Biochemist: The target is a bacterial riboflavin kinase, the enzyme that phosphorylates riboflavin. Its site is a largely hydrophobic patch between strands and a helix, bordered by polar loops. The binder is an antibody Fv, numbered sequentially along each chain.

Target: MNKINKIITGTVLLGQNKGTLTGARTANLDTILAKDLNKGLYSCKVILDKNEYAGLLFFGHNSLSDKDCLEVHILNFDKDIYGKQINIVINKFLRPEIKFDNIDDLKKQIKKDLSLI

Starting design: VH: QVHLVQSGSELKKPGASVKVSCKASGYKFTDRAMKWVRQAPGQGLEWMGWINAYTGQTAYAQGFTGRFVFSLDTSVDTAFLEISSLKTEDTGIYYCATPLVPPGTPFGYNDGKGEVWGRGTLVTVSS VL: QSVLTQPPSASGTPGQSVNISCSGSSSNIGRQSVYWYQQLPGTAPKLLIYRNDKRASGVPDRFSGSKSDTSASLAISGLRSEDEADYYCATWDVNIDTKLFGGGTKLTVL

Backbone model:
Amino acid sequence: MNKINKIITGTVLLGQNKGTLTGARTANLDTILAKDLNKGLYSCKVILDKNEYAGLLFFGHNSLSDKDCLEVHILNFDKDIYGKQINIVINKFLRPEIKFDNIDDLKKQIKKDLSLI
Amino acid sequence: QVHLVQSGSELKKPGASVKVSCKASGYKFTDRAMKWVRQAPGQGLEWMGWINAYTGQTAYAQGFTGRFVFSLDTSVDTAFLEISSLKTEDTGIYYCATPLVPPGTPFGYNDGKGEVWGRGTLVTVSS
Amino acid sequence: QSVLTQPPSASGTPGQSVNISCSGSSSNIGRQSVYWYQQLPGTAPKLLIYRNDKRASGVPDRFSGSKSDTSASLAISGLRSEDEADYYCATWDVNIDTKLFGGGTKLTVL
């Protein structure tokens, strides 16, 4: 798979989904920052306050709100960063959006995704 | 087959309350959100918000944050819309709808491939 | 103001094509996917087009959607009498954080 050399800089928006399905907190970003990205899941590095974290970046559809979303999960990180600016170094496209028929399969896939970083 | 069966028409006076039901079948009720849409007579569609049947979390569109309450009874796979202190401008058809996929994010799916709608419940508020 | 504007009516004869427009802004159509719904008289709405240009299950090829900048269009080719219905565009607006429906277009097939 192609390695992606793209850096996204954005301000963290107020999120509607605080990990209610998966226990994983995400930060929401303006989708215009992903205008050149295919929808799906990416591995990334997140830079915040001079610290680096591994992360997963998701660009896709939220069926709860019928909203297109750009969200990042920051590994080993559990702070509210609403309003802060972050840099995201996109590493690799991991997978496209996946259609799930039930929540259990969704949760299994998210665990698998997290195990890759 | 996914089906949403809504309760029958209601005729109410201003100041009363109404509780509209939406019974789901053909899927695991707690796997999907329930969305509510209003249509005033001769008017277009109006988004009201949603309830997540897995978590019970709700969101209401602006204009629906006061007298309108979404709720669930998961023992009978039923979502409810309650409207209190009814006004004549509440007259309309109230639809429930559910997407054919679980709530996404983070990292979840979508495709918006389909939605199933109830047939609507007419609520008439008249003196 | 965040509004999706559609013409209130459209018409055509059997076999013709029509386009139904939906005008929005950078806070909605310019940033978010567009959906189209068909509402036949006396029935609930039915999803027709999702995510700008994808047909929902069972929707014929003669229905197609597109968007450009802050506008979207539903095209119906080979008009049939059963296409007579109200059509609504919808999208999310990020400024007011809600889903918007257009005002609807009543299509008459003469």

Structural biologist: Every structure and binding outcome here is a computer prediction, not a measurement.

Biochemist: How would you characterise binding with heavy F107W and Y109F plus light Y35E?

Structural biologist: Impaired, in the prediction. Heavy W107, in CDR-H3, keeps the phenylalanine's contacts, including target L41, L56 and F58, and heavy F109 gains a backbone hydrogen bond to target I98. But light E35, in CDR-L1, loses the tyrosine's hold on target H61 and sits near target D66, where repulsion is plausible.

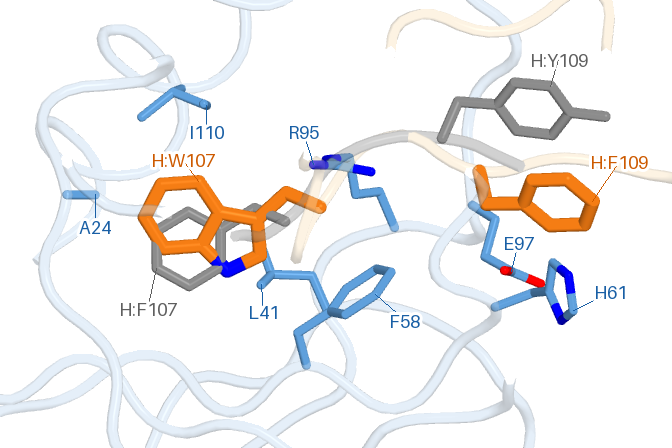
Heavy F107W and Y109F near target L41, F58 and H61, with old side chains gray, new ones orange and target residues blue. These views use one predicted model apiece and draw its polar contacts as dashes; the text goes by what most predictions agree on, which may be fewer bonds.

Biochemist: Stronger or weaker with heavy D31T, P106Y, F107H and G108L?

Structural biologist: Much weaker, as modelled. No reliable pose emerges, so the new contacts are unknown. Polar histidine may suit heavy F107's greasy pocket poorly, but any of these replacements could contribute.

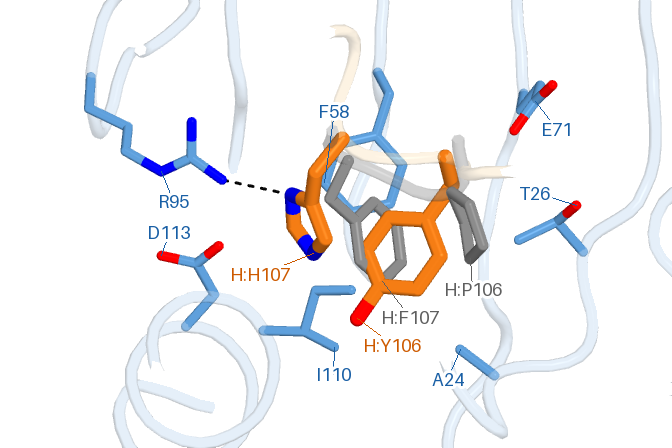
Heavy F107H and P106Y near target T26, F58 and I110.

Biochemist: Suppose I order heavy Y54K with light D97S. Better or worse than the running best?

Structural biologist: Worse; predicted binding drops. Heavy Y54, in CDR-H2, lies against target L21 and I103 and hydrogen-bonds to target K107, while light D97, in CDR-L3, pairs with target K67. Neither replacement keeps a stable contact.

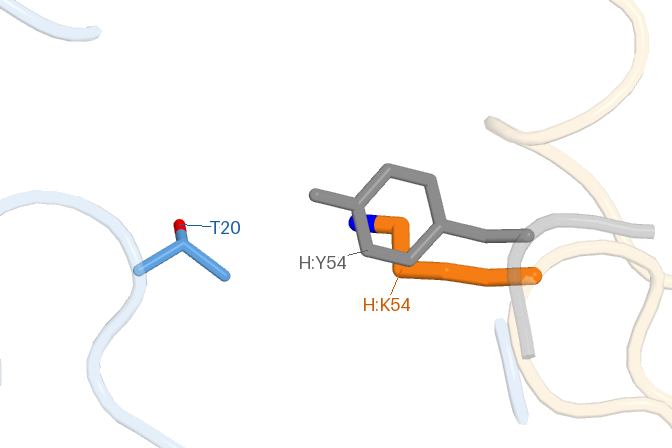
Heavy Y54K near target T20, with the old binder laid onto the new pose.

Biochemist: Characterise heavy Y54L, V101Y and P102Y with light K99L.

Structural biologist: Severely impaired predicted binding, with no dependable pose. Heavy P102 normally nestles against the target loop from F100 to I103, where tyrosine may not fit. Leucine also cannot keep light K99's salt bridge to target D66.

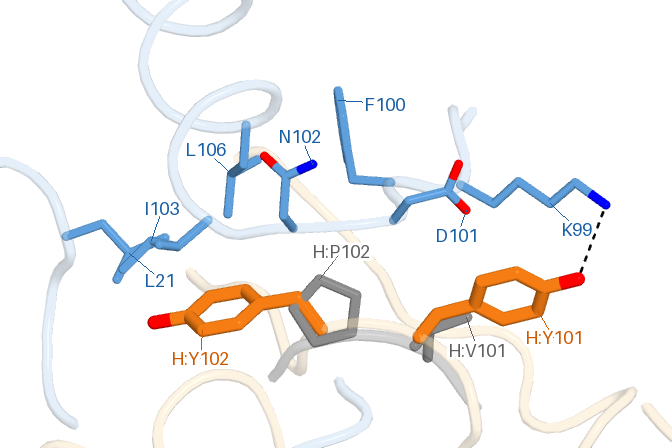
Heavy P102Y and V101Y near target K99, F100 and I103.

Biochemist: Which word fits heavy Q57L and K113Y with light Q32H, stronger or weaker?

Structural biologist: Neither; about equal in the model, so the running best stands. Heavy 57 stays peripheral, and light H32 preserves the hydrogen bond to target D68's backbone. Heavy Y113 removes a positive charge near target K99, but light D97's salt bridge disappears, perhaps offsetting that.

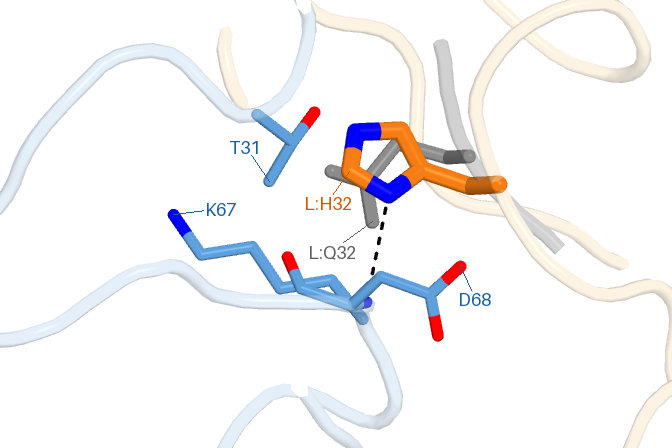
Light Q32H beside target T31, K67 and D68.

Biochemist: Would heavy N52D, P102K, G104D and P106W be a better or worse order?

Structural biologist: Far worse, by prediction, and the pose is uncertain. Heavy P106 rests on target T26 and heavy G104 skims target N62 and S63. Adding bulk and charge to this compact CDR-H3 stretch may disturb its fit.

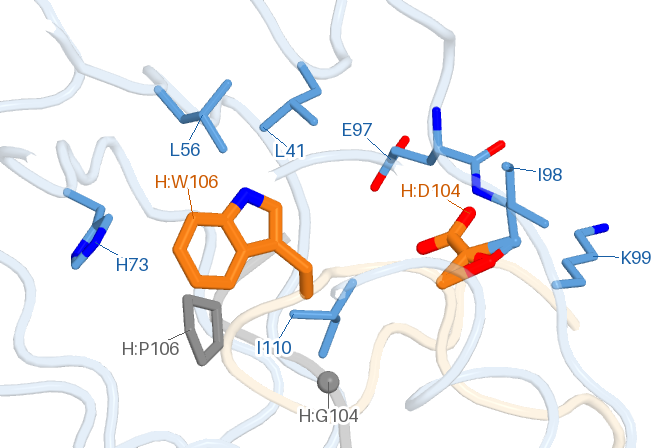
Heavy P106W and G104D near target L41, H73 and I98.

Biochemist: What is the outcome for heavy F107L and N110D with light Q32N and W92Y?

Structural biologist: Impaired computed binding. Heavy L107 stays in the pocket but no longer reaches target L41 or F58, suggesting it fills the space less well. Heavy D110 picks up target K99, while the smaller light N32 and Y92 lose packing on target D68 and S65, respectively.

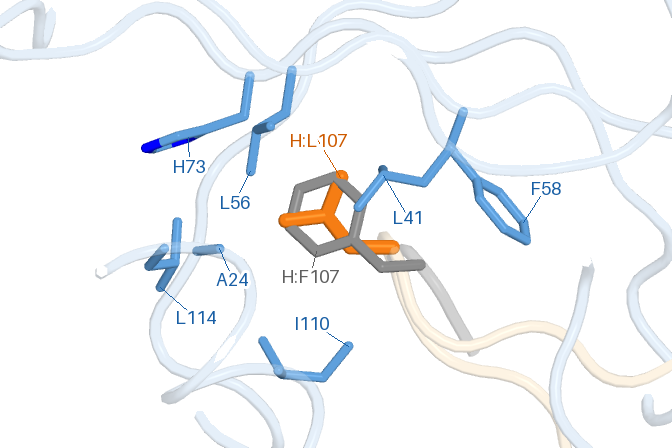
Heavy F107L among target L41, L56, F58 and I110.

Biochemist: Heavy P102K with N110P: stronger or weaker?

Structural biologist: Much weaker in the prediction, without a trustworthy pose. Lysine may be too long for heavy P102's seat against target F100. Heavy N110 only grazes the target, but proline there could distort the loop.

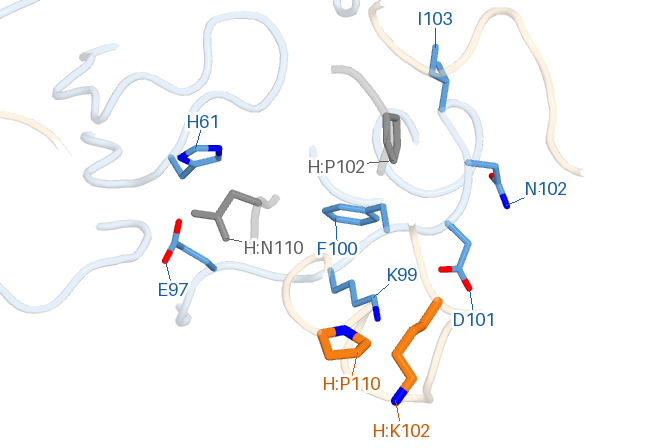
Heavy P102K and N110P near target H61 and F100, with the mutant laid onto the earlier design's pose.

Biochemist: If I order heavy Y109K and E115D with light Q32H and D97T, do I beat the running best?

Structural biologist: No; expected binding drops. Heavy K109 adds contacts with target E97 and I98's backbone, and heavy D115 withdraws a like charge from target D66. Light T97 loses the bridge to target K67, and light H32 packs less on target D68. These mixed changes leave the cause unclear.

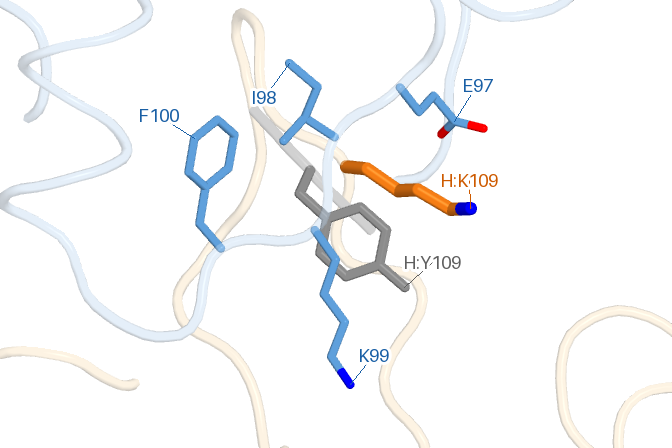
Heavy Y109K beside target E97, I98 and K99.

Biochemist: Characterise the heavy V101G, P102A and P103A mutant.

Structural biologist: Improved predicted binding, making it the running best. Heavy A102 has the backbone NH that proline lacks, and gains a backbone hydrogen bond with target F100. Heavy G101 and A103 make only glancing contact, while heavy D31 now bonds to target I103's backbone. The more flexible loop may settle better, though these replacements share the credit.

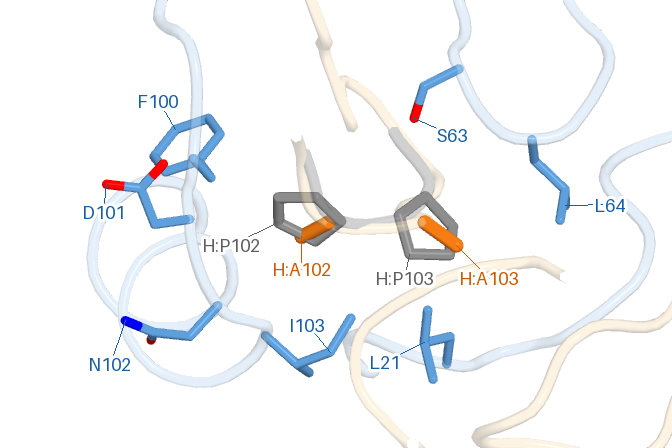
Heavy P102A and P103A near target S63, L64 and F100.

Biochemist: On that background, is heavy G104L with light R31N and R51K stronger or weaker?

Structural biologist: Weaker, as computed. Heavy L104 gains hydrophobic contact with target L21, I103 and L106. However, light N31 gives up the salt bridge to target D30, and light K51 keeps the one to target E97 but leaves target H61. Those losses may outweigh the gain.

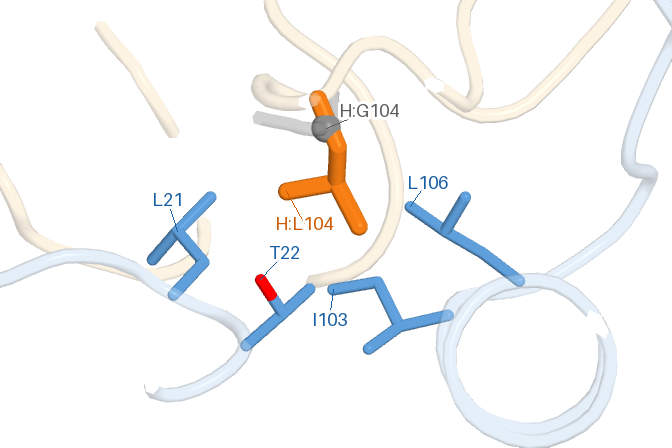
Heavy G104L near target L21, I103 and L106.

Biochemist: Is heavy P106M, Y109D, D111G and K113G a better or worse order?

Structural biologist: Better; predicted binding improves, and this becomes the running best. Heavy M106 extends beyond target T26 to A24 and I110, as suits a flexible hydrophobic side chain. Heavy D109 trades the tyrosine's packing for hydrogen bonds to target S63's side chain and backbone. The glycines make little or no contact, and no replacement's effect is isolated.

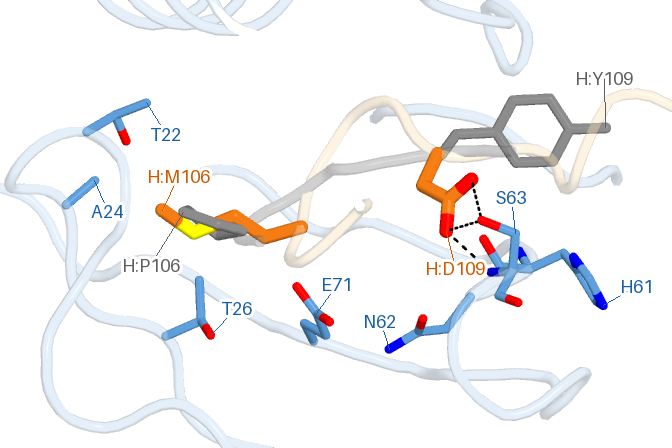
Heavy Y109D and P106M near target A24, T26 and S63.

Biochemist: How does binding fare with heavy N52D, A102K, G104D and D109Y?

Structural biologist: Severely impaired, in the model. Heavy K102 loses the backbone bond with target F100, heavy Y109 abandons target S63 for the stretch from I98 to F100, and heavy F107 slips off target F58. The new aspartates contribute little contact. Every mutant with lysine at heavy 102 fares badly, though always alongside other replacements.

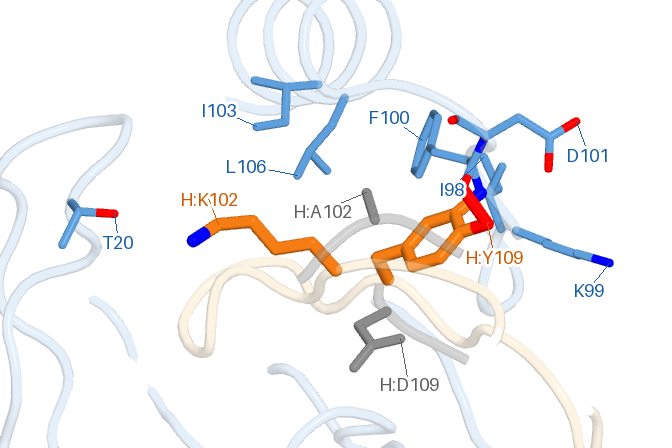
Heavy D109Y and A102K near target I98, F100 and I103.

Biochemist: Stronger or weaker for heavy L100I and D109E with light R31H and Y35I?

Structural biologist: Weaker, by prediction. Heavy I100 gains packing on target K99, but the longer heavy E109 misses target S63's backbone. Light H31 reduces the salt bridge with target D30 to a hydrogen bond, and light I35 loses target H61. The lost polar contacts probably matter.

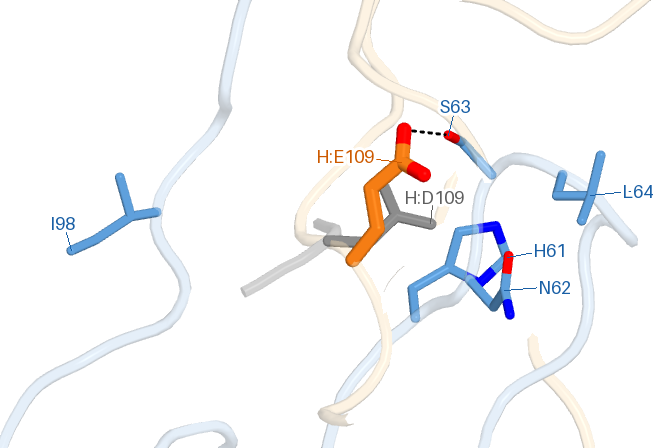
Heavy D109E beside target H61, S63 and L64.

Biochemist: Should I expect better or worse from ordering heavy D31R with light K99G?

Structural biologist: Far worse; predicted binding drops sharply and no convincing pose remains. Arginine may disrupt heavy D31's CDR-H1 contacts with target N102 and I103, and glycine cannot pair with target D66. Either could be responsible.

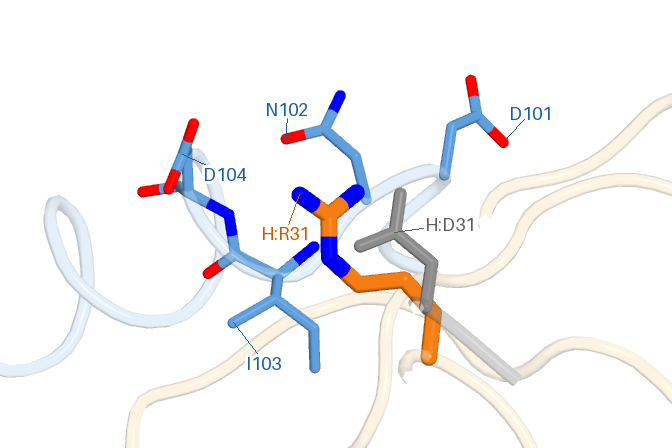
Heavy D31R near target N102 and I103, with the mutant laid onto the earlier design's pose.

Biochemist: Characterise heavy A33G with L100Q.

Structural biologist: Improved modelled binding, so both carry forward. Heavy G33 eases off target L64, which heavy A103 now packs against, and heavy Q100 lies against target K99 where leucine only brushed it. Heavy D109 and N110 gain backbone hydrogen bonds with target H61 and I98, respectively, suggesting that CDR-H3 seats more closely.

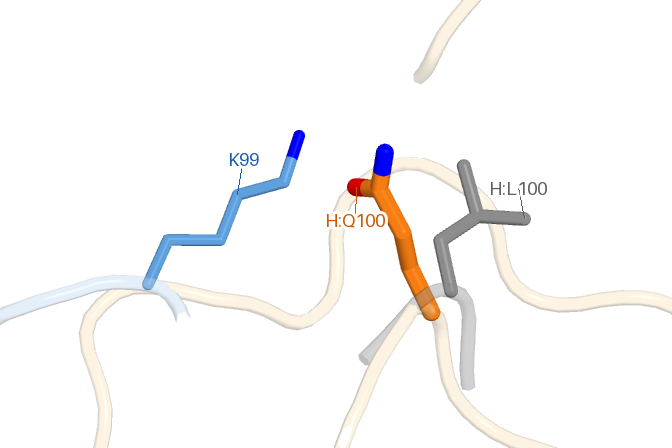
Heavy L100Q beside target K99.

Biochemist: Which design is best overall?

Structural biologist: That one, predicted to bind far better than the start. It carries heavy A33G, L100Q, V101G, P102A, P103A, P106M, Y109D, D111G and K113G, with the light chain unchanged.

Final design: VH: QVHLVQSGSELKKPGASVKVSCKASGYKFTDRGMKWVRQAPGQGLEWMGWINAYTGQTAYAQGFTGRFVFSLDTSVDTAFLEISSLKTEDTGIYYCATPQGAAGTMFGDNGGGGEVWGRGTLVTVSS VL: QSVLTQPPSASGTPGQSVNISCSGSSSNIGRQSVYWYQQLPGTAPKLLIYRNDKRASGVPDRFSGSKSDTSASLAISGLRSEDEADYYCATWDVNIDTKLFGGGTKLTVL

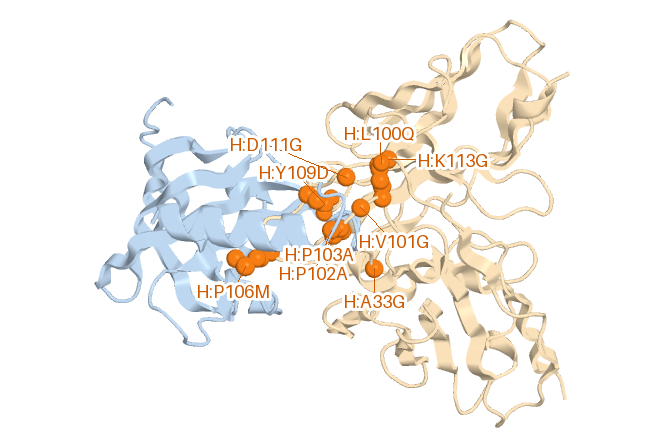
The final complex, with the target pale blue, the binder pale orange and side chains that differ from the start as orange spheres.

Biochemist: So what does this target want?

Structural biologist: The predictions favor phenylalanine at heavy 107 in the pocket of target L41, L56, F58, H73 and I110, with methionine beside it at heavy 106. They favor small residues at heavy 101 to 103, aspartate at heavy 109 for target S63, and CDR-H3 backbone bonds to target H61, I98 and F100.

Around that core, they favor keeping heavy D31 and Y54 against target I103, light Y35 on target H61, and the charge pairs: heavy K35 and light K99 with target D66, light R31 with target D30, light R51 with target E97, and light D97 with target K67. They disfavor long or bulky residues at heavy 102, an acid at light 35, and stripping away those salt bridges, though every such inference comes from replacements made together.